The target is a NIPSNAP family protein from Microbacterium.

Target sequence: MITIHLRYRIDVAAIDSFVEYAERWMKIIPRFGGTHHGYFLPAEGDSDEAFALFSFPSLAEYERYREASLVDPDSVEAYELAQRTRCIVRYERRIQRPLLPRP

Starting nanobody, numbered sequentially along the chain: QVQLVESGGGLVQSGDSLRLSCTASGRTSNIIKVGWYRQAPGKRRELVADILNGTRINYADSVKGRFTISRDNTKDTVYLQMNSLKPEDTAVYYCNAFREDDWMFYWGKGTQVTVSS

Here is the predicted structure of the unmutated complex.
């Protein structure tokens, strides 16, 4: 199990577009065998900082998802939304092992 | 930035052939997907054909056996040979590229293909 941690710097003026981008990915990731743990939007602190976490069973499955997303219609539309609206200024991506609380 | 310019569209009759070309310019390093999408009026844009990682070719079921995608790496050019055209192939055809370095899709302005019965 691996968890992908995304740290976004967003354009605050385009936050509604970022929310739509986030909602799309929360639906798309499970179709590829991932588990989405949610997006975390600004509340206090930096007004342009957001985070997302999602997991895949392995690096190999994550890489297969990345490749398949390049031809998946919903994924392509989500990528295009971020490009068109410029809601994401930049991002950092890390891959870590999850240590999550038990249900 | 990557710029994509399509050519070769036009008006043809059912059963005819056309060859589309798309030339890439600008920052063309690490383009790992090139291909063609189409959009008919009132319909969602759909994949027609692509080449992934230079070797893996995919076609939409509706064009399989009739269309052939190819590329000339020396000219940064992608072709779509469209044979046995049908009225349902009528659409704007868009060249598309995906650049790994910035994780971005690039689109041409499109070329109209019209197939009359």
């Amino acid at each position: 199990m691996i968890t992908i941690h995304l740290r976004y710097r967003i354009d605050v003026a385009a936050i509604d577009s970022f929310v739509e981008y986030a909602e799309r990915w929360m639906k798309i990731i499970p179709r590829f065998g991932g588990t989405h743990h949610g997006y975390f939007l600004p509340a206090e602190g930096d007004s342009d900082e957001a985070f997302a976490l999602f997991s895949f069973p392995s690096l190999a499955e994550y890489e297969r998802y990345r490749e398949a997303s390049l031809v998946d219609p919903d994924s392509v539309e989500a990528y295009e939304l971020a490009q068109r609206t410029r809601c994401i200024v930049r991002y950092e991506r890390r891959i870590q092992r999850p240590l999550l609380p038990r249900p | 930035q990557v710029q994509l310019v399509e050519s070769g569209g036009g008006l043809v009759q059912s059963g005819d052939s056309l060859r589309l070309s798309c030339t890439a310019s600008g920052r063309t390093s690490n383009i790992i997907k090139v291909g063609w999408y189409r959009q008919a009026p009132g319909k969602r844009r759909e994949l027609v054909a692509d080449i992934l990682n230079g070797t893996r070719i995919n076609y939409a079921d509706s064009v399989k056996g009739r269309f052939t995608i190819s590329r000339d790496n020396t000219k940064d050019t992608v072709y779509l040979q469209m044979n046995s055209l049908k009225p349902e192939d009528t659409a704007v055809y868009y060249c598309n590229a995906f650049r790994e370095d910035d994780w971005m899709f690039y689109w041409g302005k499109g070329t109209q293909v019209t197939v009359s019965s």

All structures here are modelled, so every binding effect is a prediction rather than a measurement.

Problem: What do the nanobody swaps N53H in CDR2 and M104F in CDR3 do?

Solution: They are predicted to boost binding, and this mutant becomes the incumbent, the design on which further swaps are made. H53 keeps the hydrogen bond to target E67 and adds packing against it, while F104, like methionine, rests on target Q83. Either ring may offer a better contact surface.

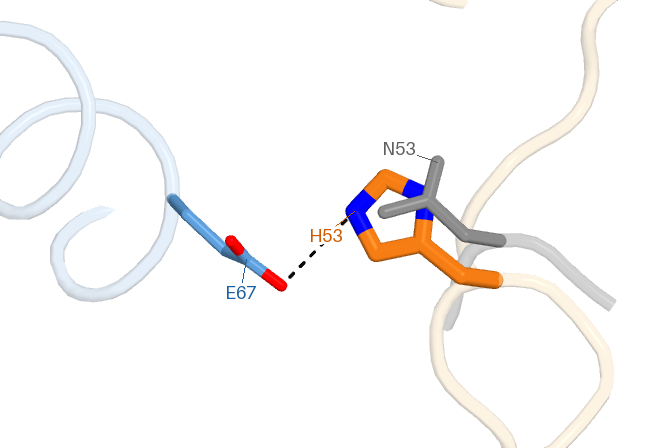
N53H beside target E67, with the old side chain gray, the new one orange and target residues blue. In every panel, a dashed line is a polar contact in that particular model; a bond that most other predictions lack is treated as absent in the text.

Problem: How do F98L, F104S and F105W, all in CDR3, fare?

Solution: The mutant comes out far behind in the prediction. The three phenylalanines together covered target L70, V76, Y79 and Q83. Their replacements yield no reliable binding arrangement, perhaps because this largely hydrophobic surface needs closely fitting rings.

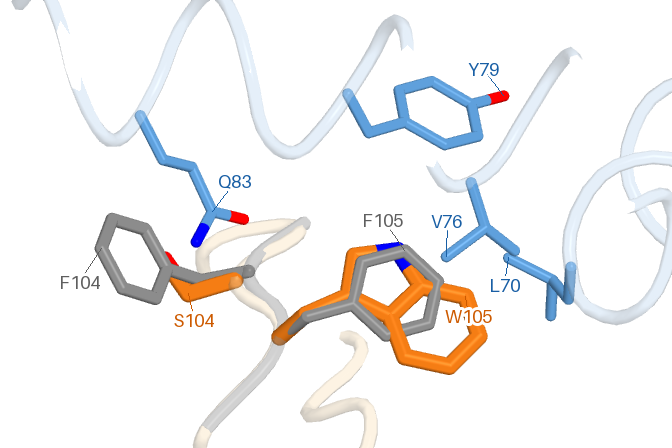
F105W and F104S overlaid on the earlier pose, near target L70, V76, Y79 and Q83.

Problem: What follows from N30S and K33Q in CDR1, together with H53R?

Solution: The predicted effect is positive, and all three swaps are kept. R53 pairs its positive charge with target E67, turning a hydrogen bond into a salt bridge, a plausible source of the gain. Q33 only grazes target L70 and V71, where lysine packed, and position 30 has no stable contact before or after. Framework Y37 and L47 gain packing on target V76 and P73, although binder R45 loses its salt bridge to target E80.

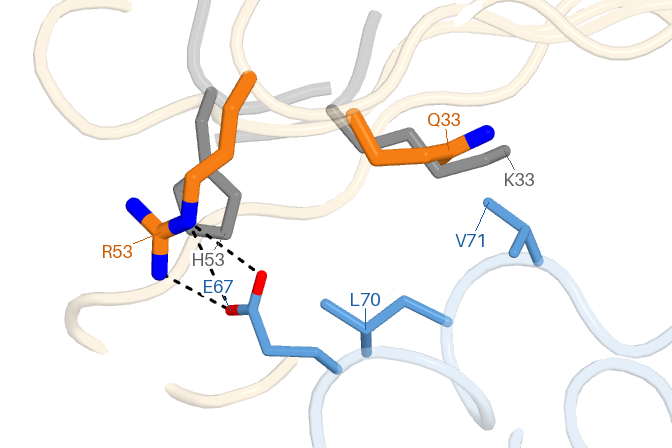
K33Q and H53R with target E67, L70 and V71.

Problem: Does the CDR3 charge reversal E100K matter?

Solution: It is expected to enhance affinity and joins the incumbent. E100 sat near the similarly negative target E67, while K100 has no lasting contact, so relief of repulsion is the likely benefit. Binder R45 regains target E80, while binder R44 and R56 lose salt bridges to target E77 and E67.

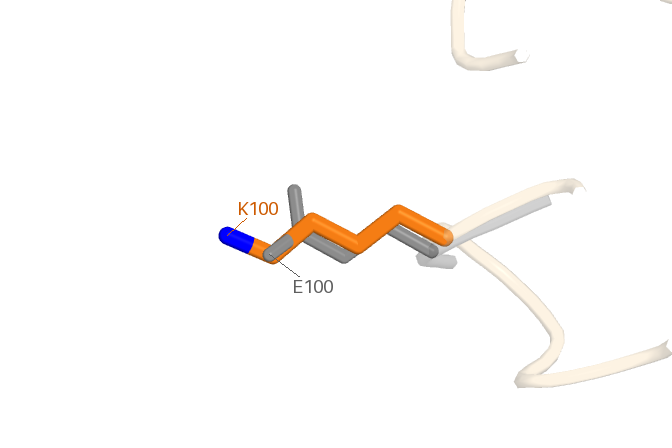
E100K, with no target residue near enough to draw.

Problem: What happens with F98Q alone?

Solution: It is predicted to diminish binding sharply. F98 lay against target L70, and with glutamine the nanobody finds no convincing placement. A polar amide is probably a poor substitute for a ring against leucine.

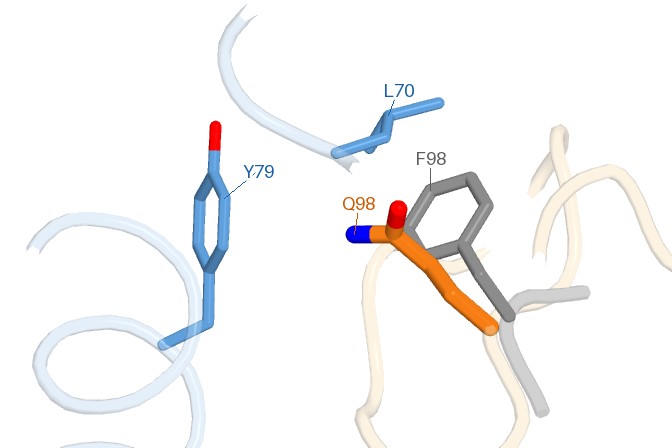
F98Q overlaid on the earlier pose, near target L70 and Y79.

Problem: How does F104N compare with the incumbent?

Solution: It comes out behind in the prediction. The smaller asparagine hardly reaches target Q83, and binder R45 loses its bridge to target E80. Although glutamine is polar, it seems to serve here as a surface for the ring to lie on.

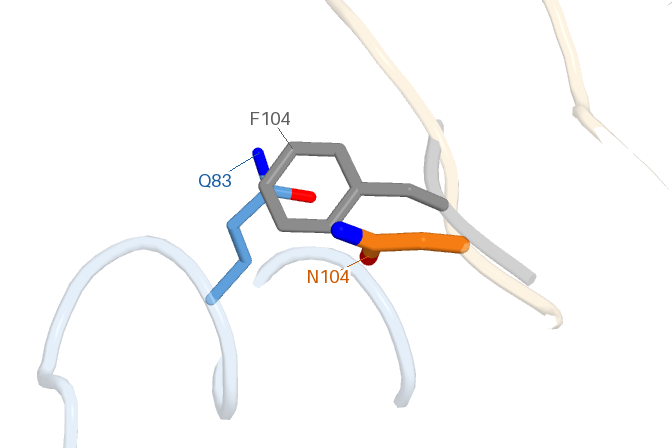
F104N beside target Q83.

Problem: What is the effect of combining Q33R, R53H and F104M?

Solution: The predicted effect is strongly negative. R33 gains a hydrogen bond to the backbone of target L70, and M104 still meets target Q83, but H53 trades the salt bridge with target E67 for a hydrogen bond. Binder I32, Y37 and L47 also lose their packing, which new salt bridges from binder R44 apparently cannot offset.

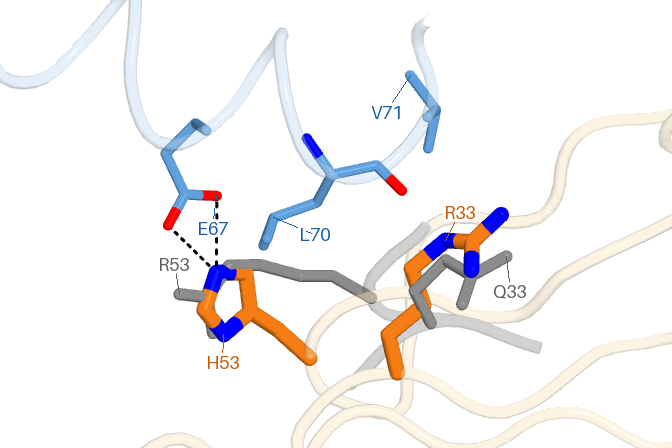
Q33R and R53H with target E67, L70 and V71.

Problem: Where do I32E, L52I and F98Y, one in each CDR, leave the design?

Solution: It falls far behind in the prediction, with no dependable pose. All three original residues touched target L70, and binder L52 also reached target E67 and V71. Placing a charge against leucine may be costly, though this mutant cannot separate the swaps.

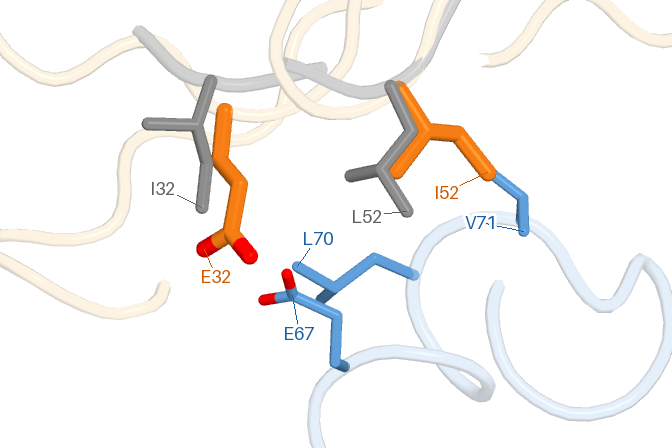
L52I and I32E overlaid on the earlier pose, near target E67, L70 and V71.

Problem: What about L52E, F104V and F105L?

Solution: These swaps are expected to reduce affinity greatly, and no clear binding mode emerges. In the incumbent's arrangement, E52 would bring a negative charge toward target E67, while the smaller CDR3 side chains would probably cover less of target L70, V76, Y79 and Q83.

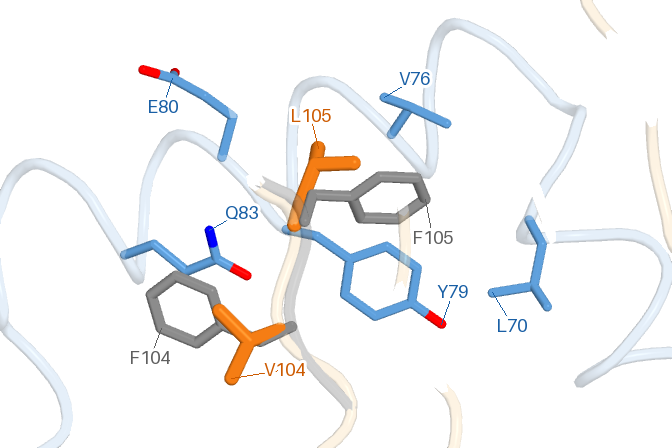
F105L and F104V overlaid on the earlier pose, near target L70, V76, Y79, E80 and Q83.

Problem: How does the nanobody respond to L52P with F98Y?

Solution: The predicted effect is large and negative, and the nanobody sits differently. P52 merely brushes target E67, and Y98 hydrogen-bonds to target R66 where phenylalanine packed against target L70. The lost hydrophobic contact likely outweighs the new bond, and proline may also distort CDR2.

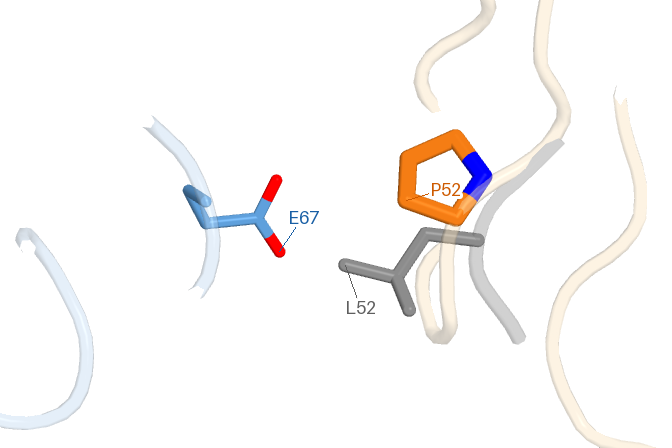
L52P near target E67, with the old binder overlaid on the new pose.

Problem: What do Q33Y, R53N and F104M do together?

Solution: They are predicted to diminish binding substantially. Y33 packs against target V71 and M104 stays on target Q83, but neutral N53 offers target E67 only a hydrogen bond. Binder Y37, L47 and D50 lose contact with target V76, P73 and V71, suggesting a poorer fit beyond the swapped positions.

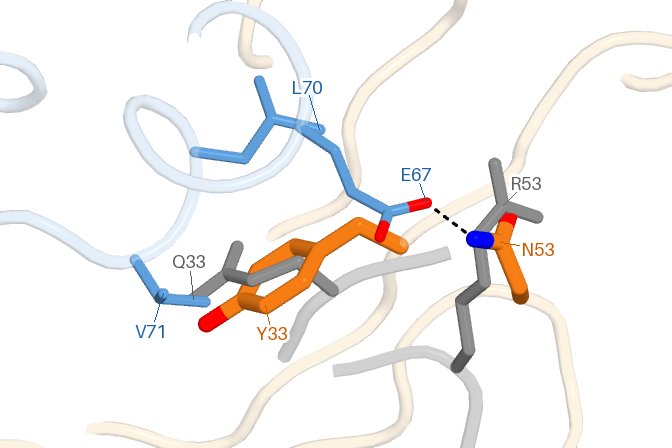
Q33Y and R53N with target E67, L70 and V71.

Problem: How does the pair I32V and F104Y fare?

Solution: This mutant comes out behind in the prediction. V32, a carbon smaller than isoleucine, scarcely reaches target L70, while Y104 keeps the packing on target Q83. Looser contact at position 32 is a plausible cause, but the added hydroxyl could contribute.

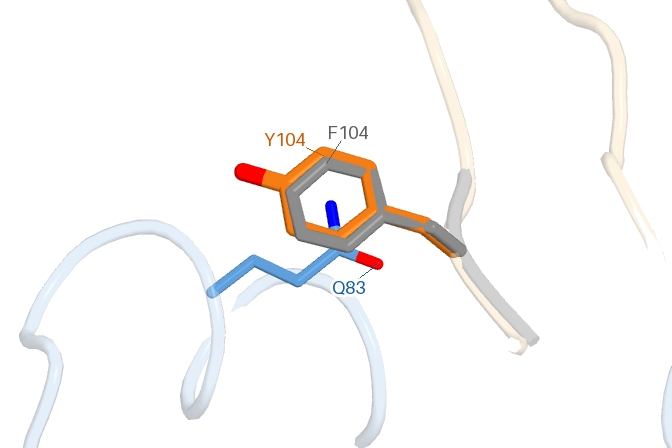
F104Y beside target Q83.

Problem: What comes of L52F, R53M and F105L?

Solution: The combination is expected to reduce affinity markedly, and the binding arrangement changes. F52 and M53 move onto the patch around target V76 and Y79, formerly covered by binder F105, while L105 has no stable partner. Position 53 also loses its salt bridge, so the new hydrophobic contacts seem a poor exchange.

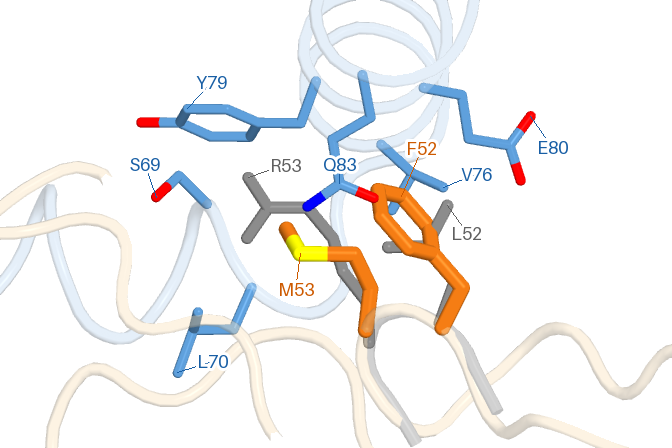
L52F and R53M near target L70, V76, Y79, E80 and Q83, with the old binder overlaid on the new pose.

Problem: What does F104W do by itself?

Solution: It puts the mutant far behind in the prediction. Phenylalanine fitted against target Q83, whereas tryptophan gives no trustworthy pose. The double ring may be too bulky, though there are no reliable contacts to confirm this.

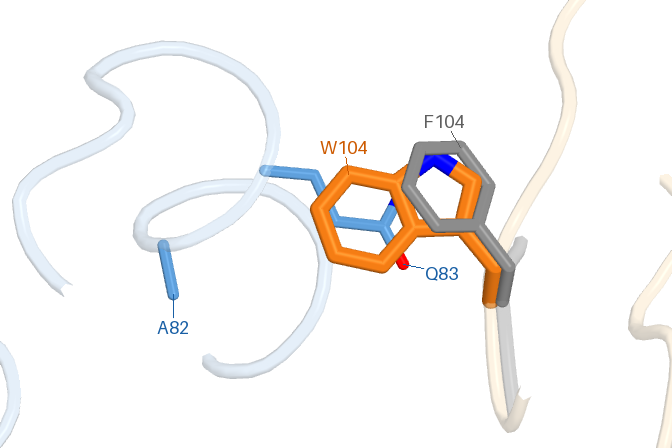
F104W overlaid on the earlier pose, near target A82 and Q83.

Problem: How do Q33K, K100R and F104M compare with the incumbent?

Solution: Their predicted effect is strongly negative. K33 hydrogen-bonds to the backbone of target L70, R100 remains without a steady partner, and M104 keeps contact with target Q83. Binder Y37, L47 and D50 again lose their packing, this time with R53 intact, which casts suspicion on positions 33 and 104 without isolating either.

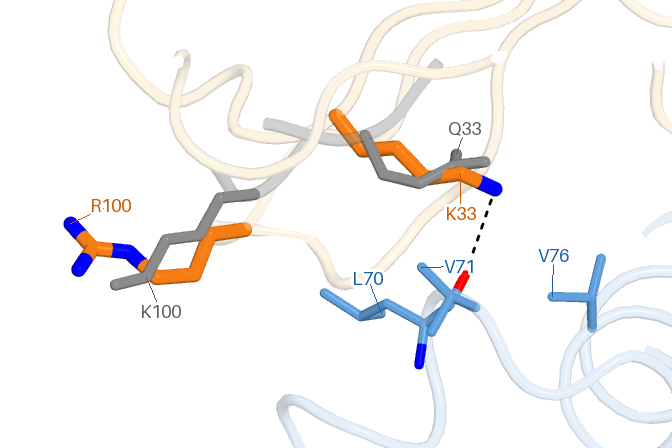
Q33K and K100R with target L70, V71 and V76.

Problem: What results from I32M in CDR1 and R56S in CDR2?

Solution: The pair is predicted to diminish binding greatly, leaving the nanobody's placement uncertain. I32 packed against target L70, whereas R56 no longer had a stable contact. Branched isoleucine may fit better than flexible methionine, although removing a positive charge near this acidic site could also matter.

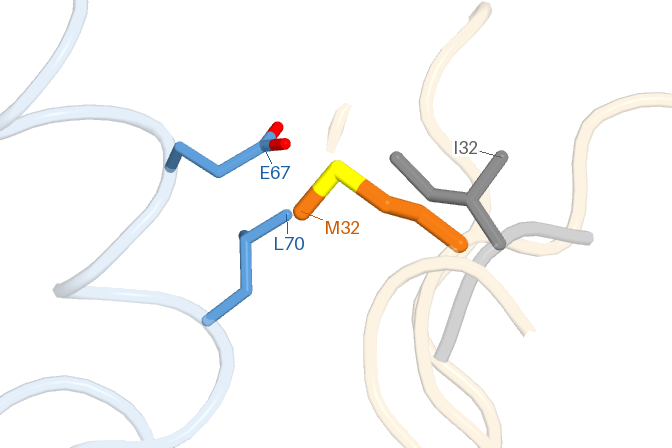
I32M overlaid on the earlier pose, near target E67 and L70.

The best design is the incumbent established by E100K. It carries N30S, K33Q, N53R, E100K and M104F and comes out far ahead of the start in the prediction, with moderate confidence in its modelled interface.

Final sequence: QVQLVESGGGLVQSGDSLRLSCTASGRTSSIIQVGWYRQAPGKRRELVADILRGTRINYADSVKGRFTISRDNTKDTVYLQMNSLKPEDTAVYYCNAFRKDDWFFYWGKGTQVTVSS

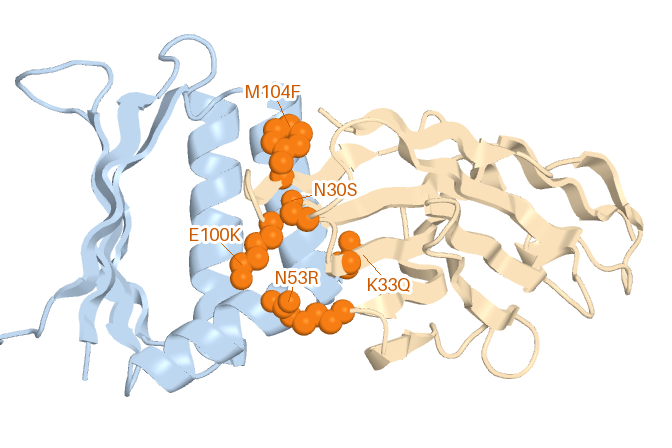
The final complex, with the target pale blue, the binder pale orange and side chains that differ from the start as orange spheres.

Against this helical site, the predictions favor closely fitted hydrophobic side chains. Binder I32, L52, F98, W103 and F105 gather around target L70, with W103 and F105 also covering target Y79. Framework Y37, L47 and W107 extend the packing over target P73 and V76. Target Q83 hydrogen-bonds to the backbone of binder F105 and favors phenylalanine at binder position 104 over asparagine or tryptophan.

Around this core, the predictions favor positive charge facing the target's acids, with binder R53 at target E67 and binder R45 at target E77 and E80, and lysine over glutamate at binder position 100. They disfavor glutamine at 98 and, on evidence from combined swaps only, replacing binder I32, Q33, L52, R53 or F105. They also argue against gaining a hydrogen bond or salt bridge at the expense of existing packing.